The target is an Omp16-like outer membrane lipoprotein from Bacteroidota, possibly just one domain of it: MKTSLFQTAALSLALVATGVNAYHTAPAIAAISKAKNLKNTDAEAAVIDRLEYDFAKATIRDDYYQDLDQLASTIVNEKYAISLRGHADSIGNYVANWKLSDKRALEVKEYLVQKGVDEKRIVTTPYGSTEPIATNKTPEGRQKNRRVEVKLRKLNE

The starting design is an 85-residue minibinder: RRSRRERRRDRRERRERRERELISEFTPEKHQEQTEAFIDDLSELYDDADEAGEPVDQEELDELIEYLRSIQEYAEEAIYSIAAQ

A model of the two together, with the target as the first chain:
């Protein structure tokens, strides 16, 4: 009797992508994914591919600003799109961690825009505490989980 | 007089409307608005559970998260379509 949430959400998104309920949505999403596999350049490592955060803070640590300036210059000069994925550790209120992960990504976006990046090239996405890369049972693991991931894709044409 | 079932239906209908709007024209700004709406719906889901003195409805929570994941995948693919200018 278990319908997985992935099947349910995929059906909902499939409906939305065609502008008509279920019937046409899935092919549009698949076509978009296939078209992007044609590019020679995948996401490239920038000077910075991850920002870490203090507990419960969305404040960008001072050590990152030089790297963010270089990242902004690269994006402006080289026609990149950028994805900023916000994350939290598992401590505290679950909904608050979704809000915190969103704010972390948005503050990086706001800084890059201030430095000249066109915000139409930036997408931000929160993950709350749902995508850990280390154990939440130790301070060291939680430090790794409190992060924004930076993904660059070079734009063609 | 609104039940938890009615509130769940309302959240689903709002999501479906927002989905249709995003498909008509993707922008990072509209994606950010959808993300904010998702977090508001998540807050409401947890408030409903607290008012009822019950655990959060896990089925609806899973639906919300899968929905956001699908939108996230779409948004990362779609940003290339506003691309290369």
């Amino acid at each position: 009797m278990k319908t997985s949430l992935f099947q349910t959400a995929a059906l909902s998104l499939a409906l939305v992508a065609t502008g008509v309920n279920a019937y046409h949505t899935a092919p549009a999403i698949a076509a978009i994914s296939k078209a992007k596999n044609l590019k020679n350049t995948d996401a490239e490592a920038a000077v910075i591919d991850r920002l870490e955060y203090d507990f419960a803070k969305a404040t960008i640590r001072d050590d990152y600003y030089q790297d963010l300036d270089q990242l902004a210059s690269t994006i402006v000069n080289e026609k990149y799109a950028i994805s900023l994925r916000g994350h939290a550790d598992s401590i505290g209120n679950y909904v608050a961690n979704w809000k915190l992960s969103d704010k972390r990504a948005l503050e990086v976006k706001e800084y890059l825009v201030q430095k000249g990046v066109d915000e139409k090239r930036i997408v931000t996405t929160p993950y709350g505490s749902t995508e850990p890369i280390a154990t939440n049972k130790t301070p060291e693991g939680r430090q790794k989980n409190r992060r924004v991931e930076v993904k660059l894709r070079k734009l063609n044409e | 007089r609104r039940s938890r079932r009615e509130r769940r239906r309302d959240r689903r209908e709002r999501r479906e409307r927002r989905e249709r709007e995003l498909i008509s024209e993707f922008t990072p700004e509209k994606h950010q608005e959808q993300t904010e709406a998702f977090i508001d719906d998540l807050s409401e889901l947890y408030d409903d559970a607290d008012e009822a003195g019950e655990p959060v409805d896990q089925e609806e929570l899973d639906e919300l998260i899968e929905y956001l994941r699908s939108i996230q995948e779409y948004a990362e693919e779609a940003i290339y379509s506003i691309a290369a200018q």

The binder's second and third helices lie across a patch of target helices and strands. At one end, binder Ile39, Leu42, Tyr46 and Leu68 gather around the target helix bearing Tyr94, Val95 and Trp98. Binder His31 and Gln72 hydrogen-bond to the target backbone at Thr124 and Pro126, while binder Arg69 and Glu76 form salt bridges with target Glu131 and Arg85.

Everything said here about structures and binding comes from computational prediction, not measurement. Each step adds mutations to the template, meaning the best design so far.

## Step 1: positions 68, 70 and 84

L68F, S70G and A84E together are favored by the calculation. Binder Leu68 packs against target Trp98, and the larger Phe68 keeps that contact while also reaching target Pro126. Neither Gly70 nor Glu84 holds a steady contact. The binder shifts, bringing its Ile65 onto Trp98 too. A ring bridging two nonpolar surfaces is a plausible source of the gain, though it is not tested alone. All three mutations enter the template.

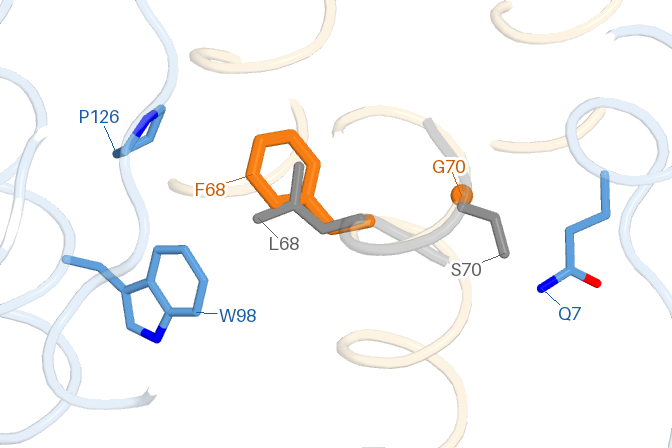
L68F and S70G near target Gln7, Trp98 and Pro126, with old side chains gray, new ones orange and target residues blue. These views use one predicted model apiece and draw its polar contacts as dashes; the text counts only contacts that most of the models share.

## Step 2: positions 12, 19 and 67

R12V, E19D and Y67R leave the score about level, so the template stays. Binder Glu19 packs on target Leu5 and Phe6 and hydrogen-bonds to the Leu5 backbone. The shorter Asp19 loses all of this, suggesting that these contacts count for little. Binder positions 12 and 67 have almost no contact to lose.

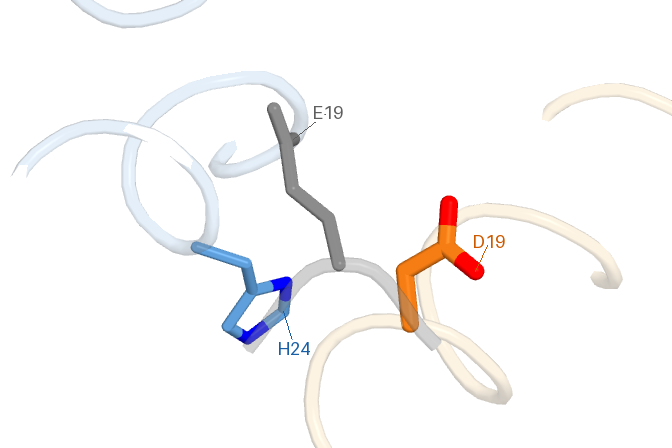
E19D, shown with target His24.

## Step 3: positions 18, 28, 68 and 77

The calculation strongly disfavors R18V, P28W, F68Y and E77M. No reliable pose emerges, so the new contacts are unknown. In the template, binder Pro28 nestles against target Lys120, Ile122 and Val123, where tryptophan may be too bulky. Tyr68 would also bring a hydroxyl toward target Trp98 and Pro126.

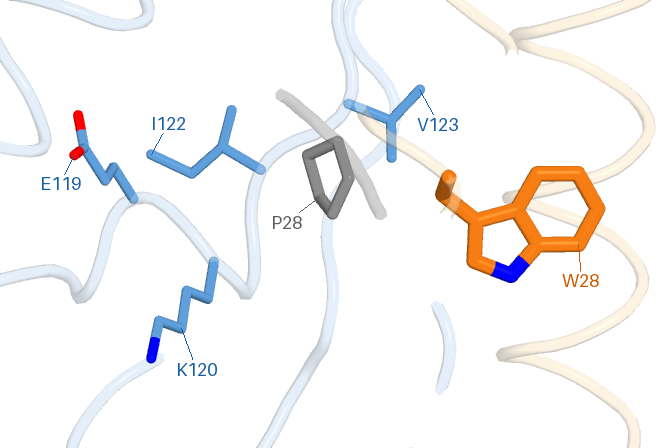
P28W laid onto the template's pose, beside target Glu119, Lys120, Ile122 and Val123.

## Step 4: positions 28, 69 and 75

With P28A, R69K and A75M, the design is inferior by the score. Binder Lys69 preserves the salt bridge to target Glu131 and adds a hydrogen bond to target Thr130. However, Ala28 gives up the proline's packing, Met75 finds no lasting partner, and binder Gln72 loses its bond to the target's Pro126 backbone as the pose shifts. The losses at 28 and 72 look the likelier causes.

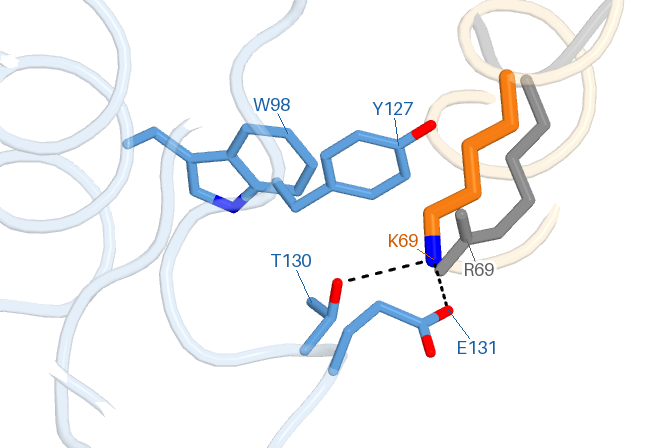
R69K with target Trp98, Tyr127, Thr130 and Glu131.

## Step 5: positions 28, 32 and 72

P28R, Q32W and Q72I prove far inferior by the score. Binder Ile72 still lies against target Thr125 and Tyr127, but a hydrocarbon side chain cannot hydrogen-bond to the Pro126 backbone. Binder Trp32 likewise trades a hydrogen bond to target Lys109 for simple packing, and Arg28 retains only target Lys120. Packing seems a poor substitute for polar pairing here, although the mutations cannot be separated.

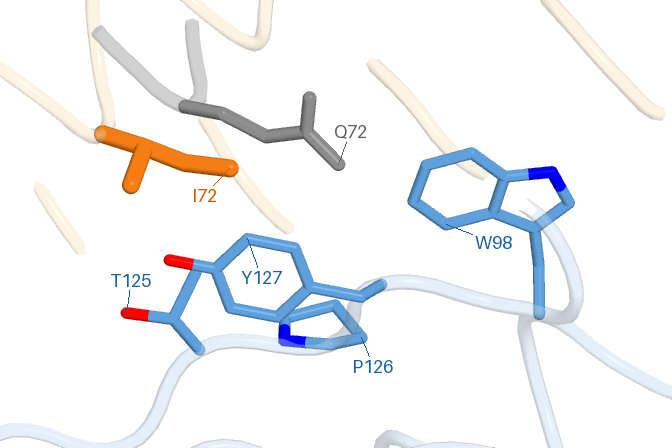
Q72I among target Trp98, Thr125, Pro126 and Tyr127.

## Step 6: positions 61, 66 and 83

L61Q, E66R and A83E are heavily disfavored, and the calculation cannot place the binder with confidence. The original residues only graze target Tyr94, Met1 and Leu155, respectively, so their contacts do not explain the result.

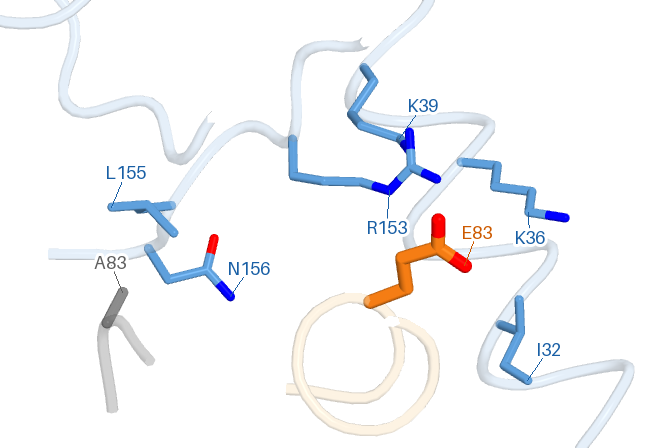
A83E laid onto the template's pose, near target Lys36, Arg153 and Leu155.

## Step 7: positions 38, 46, 68 and 69

Combining F38Q, Y46V, F68W and R69N gives a much inferior score. Binder Phe38 packs on target Trp98, and Tyr46 on target Tyr94 and Val95, whereas their smaller replacements only brush that helix. Neutral Asn69 cannot form the salt bridge to target Glu131. Binder Trp68 keeps its packing and hydrogen-bonds to the target's Pro126 backbone, but binder Gln72 loses its own bond there. The lost aromatic cover and charge pairing probably outweigh anything gained.

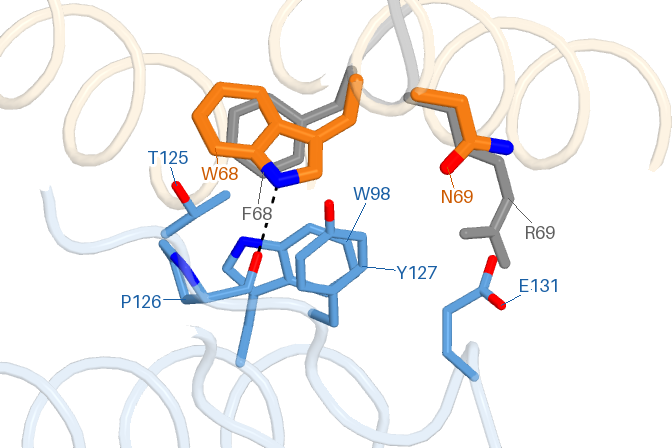
R69N and F68W with target Trp98, Pro126, Tyr127 and Glu131.

## Step 8: positions 18, 34 and 66

The calculation is essentially indifferent to R18Y, Q34Y and E66F, and the template is unchanged. The old side chains make little or no contact, and none of the new rings settles on the target. Aromatic bulk apparently needs a partner surface to help.

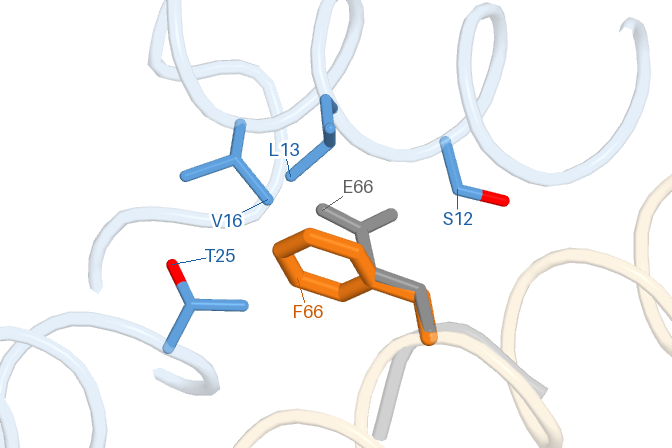
E66F, shown with target Ser12, Leu13, Val16 and Thr25.

## Step 9: positions 19, 42, 69 and 74

E19M, L42F, R69Y and Y74E are sharply disfavored by the calculation, which finds no dependable pose. In the template, binder Leu42 fits against target Tyr94, Val95 and Trp98, a space that phenylalanine might overcrowd. Tyr69 also removes the positive charge facing target Glu131. Either could contribute.

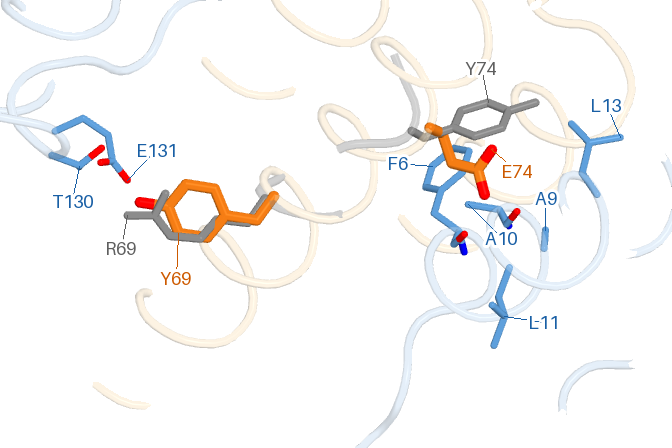
R69Y and Y74E laid onto the template's pose, with target Phe6, Leu13, Thr130 and Glu131.

## Step 10: positions 39, 79 and 82

By the score, I39E, I79P and I82V make a far inferior design. Binder Ile39 normally packs on target Trp98, Lys99 and Asp102, where glutamate would put a charge beside both a ring and another acid. Ile79 covers target Ala81, Ser83, Val123 and Arg153, contacts that helix-breaking Pro79 loses. The binder adopts a different pose, with Glu39 now at target Thr125 and Tyr127.

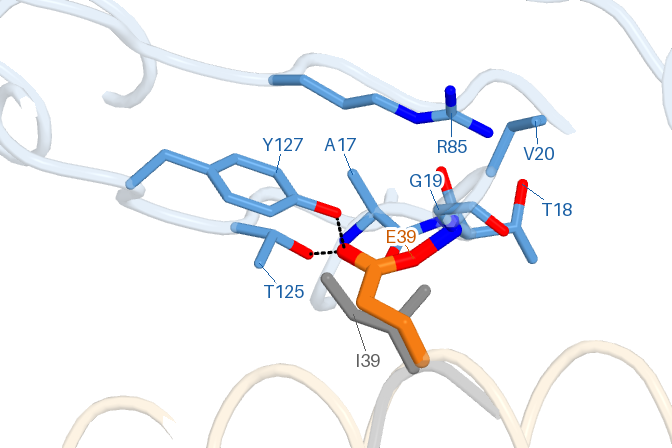
I39E in the variant's pose, with target Arg85, Thr125 and Tyr127.

## Step 11: positions 19, 23 and 32

E19Q, I23E and Q32L score about the same as the template and are not kept. Binder positions 19 and 23 both let go of target Leu5 and Phe6, again suggesting that the first helix contributes little. Binder Leu32 forfeits the hydrogen bond to target Lys109, so that bond also appears dispensable.

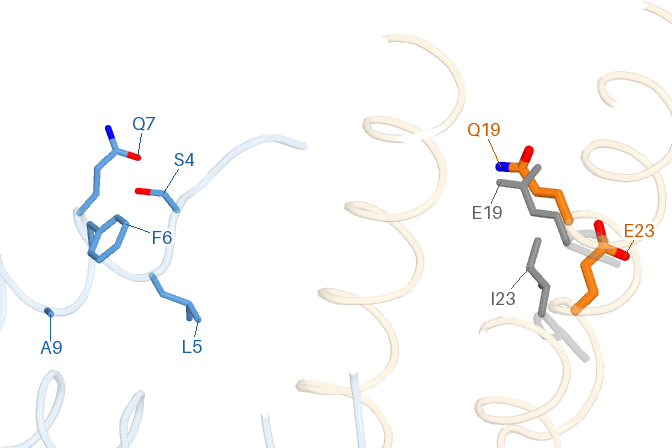
E19Q and I23E beside target Leu5, Phe6 and Ala9.

## Step 12: positions 66, 67, 69 and 72

The variant carrying E66A, Y67F, R69K and Q72N is superior by the score. Binder Phe67 packs against target Phe6, which the tyrosine only skimmed. Lys69 keeps the salt bridge to target Glu131, adding a hydrogen bond to Thr130 and packing on Tyr127. The shorter Asn72 retains the bond to the target's Pro126 backbone, while Ala66 makes only faint contact.

R69K also appeared in the disfavored step 4, but here Pro28 and the bond from position 72 survive, which may explain the difference. All four mutations join the template.

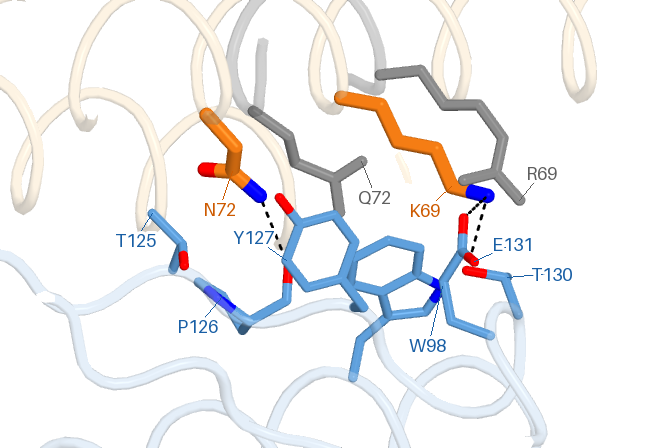
Q72N and R69K with target Thr125, Pro126, Tyr127, Thr130 and Glu131.

## Step 13: positions 28, 43, 67 and 72

P28A, S43A, F67E and N72Q are strongly disfavored by the calculation. Binder Gln72 makes the same contacts as Asn72, and position 43 is marginal either way. Suspicion therefore falls on Glu67, which abandons target Phe6, and on Ala28, which loses the proline's packing against target Lys120.

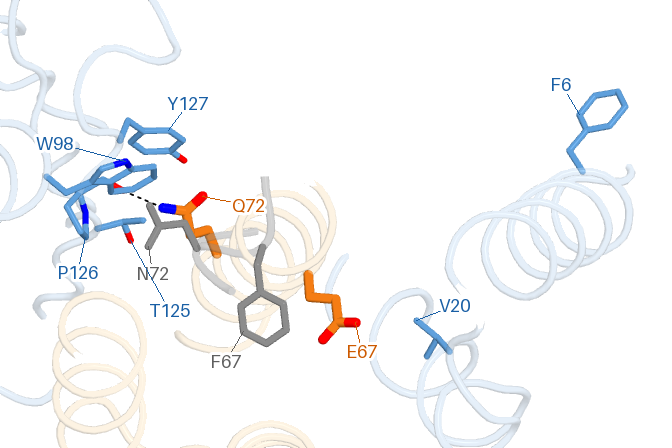
N72Q and F67E with target Phe6, Thr125, Pro126 and Tyr127.

## Step 14: positions 46, 67, 68 and 80

The score rates Y46K, F67Y, F68M and Y80D far inferior, with no trustworthy pose. The binder loses its rings against target Tyr94 and Val95 (position 46), Trp98 and Pro126 (68), and Ala81, Arg153 and Leu155 (80). Charged or flexible replacements probably cover these surfaces poorly.

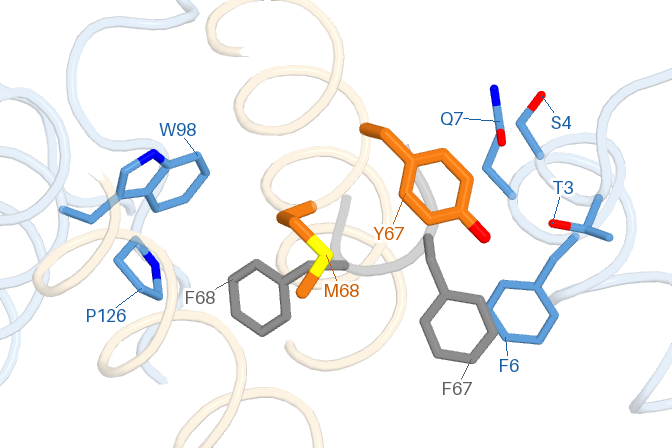
F67Y and F68M laid onto the template's pose, near target Phe6, Trp98 and Pro126.

## Step 15: positions 65, 80 and 83

I65V, Y80A and A83G make no real difference to the score, so the template stands. Binder Val65 keeps target Trp98 but loses Tyr94, Ala80 retains only target Arg153, and Gly83 just brushes target Leu155. The ring at 80 thus seems optional, which points to the new charges or the other lost rings in step 14.

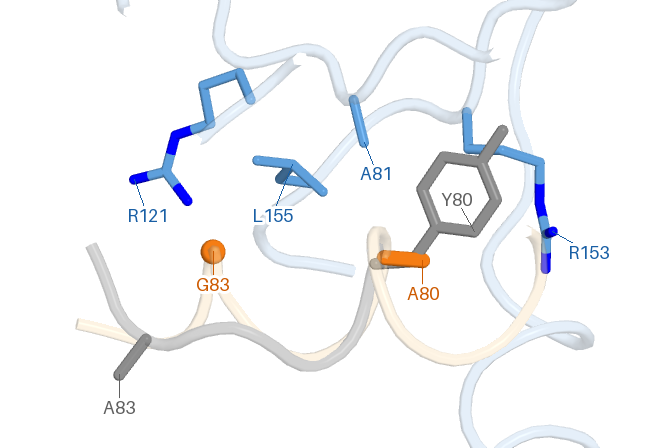
Y80A and A83G with target Ala81, Arg121, Arg153 and Leu155.

## The resulting design

The best design comes from step 12 and carries E66A, Y67F, L68F, R69K, S70G, Q72N and A84E. It is far superior to the start by the score, and its interface is predicted with confidence.

Its sequence is: RRSRRERRRDRRERRERRERELISEFTPEKHQEQTEAFIDDLSELYDDADEAGEPVDQEELDELIAFFKGINEYAEEAIYSIAEQ

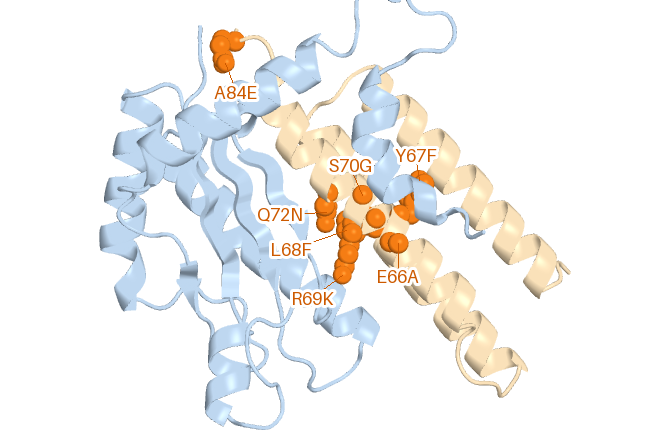
The final complex, with the target pale blue, the binder pale orange and side chains that differ from the start as orange spheres.

## What this target wants

The predictions favor nonpolar cover around target Tyr94, Val95 and Trp98, supplied by binder Phe38, Ile39, Leu42, Tyr46 and Ile65, with Phe68 bridging to target Pro126. Binder Pro28 and Ile79 pack near the target's Lys120 to Val123 stretch, and Phe67 meets target Phe6.

The favored polar contacts are a positive residue at binder position 69 for target Glu131, and an amide at 72 for the target's Pro126 backbone. Binder His31 and Glu76 also keep their starting partners, though neither is tested.

The calculations argue against replacing Pro28, putting charges into the nonpolar cluster, neutralizing position 69 or placing proline at 79. These are inferences, since mutations always come in groups. Binder positions 19, 23 and 80 look more forgiving, and rings added away from the target bring no predicted benefit.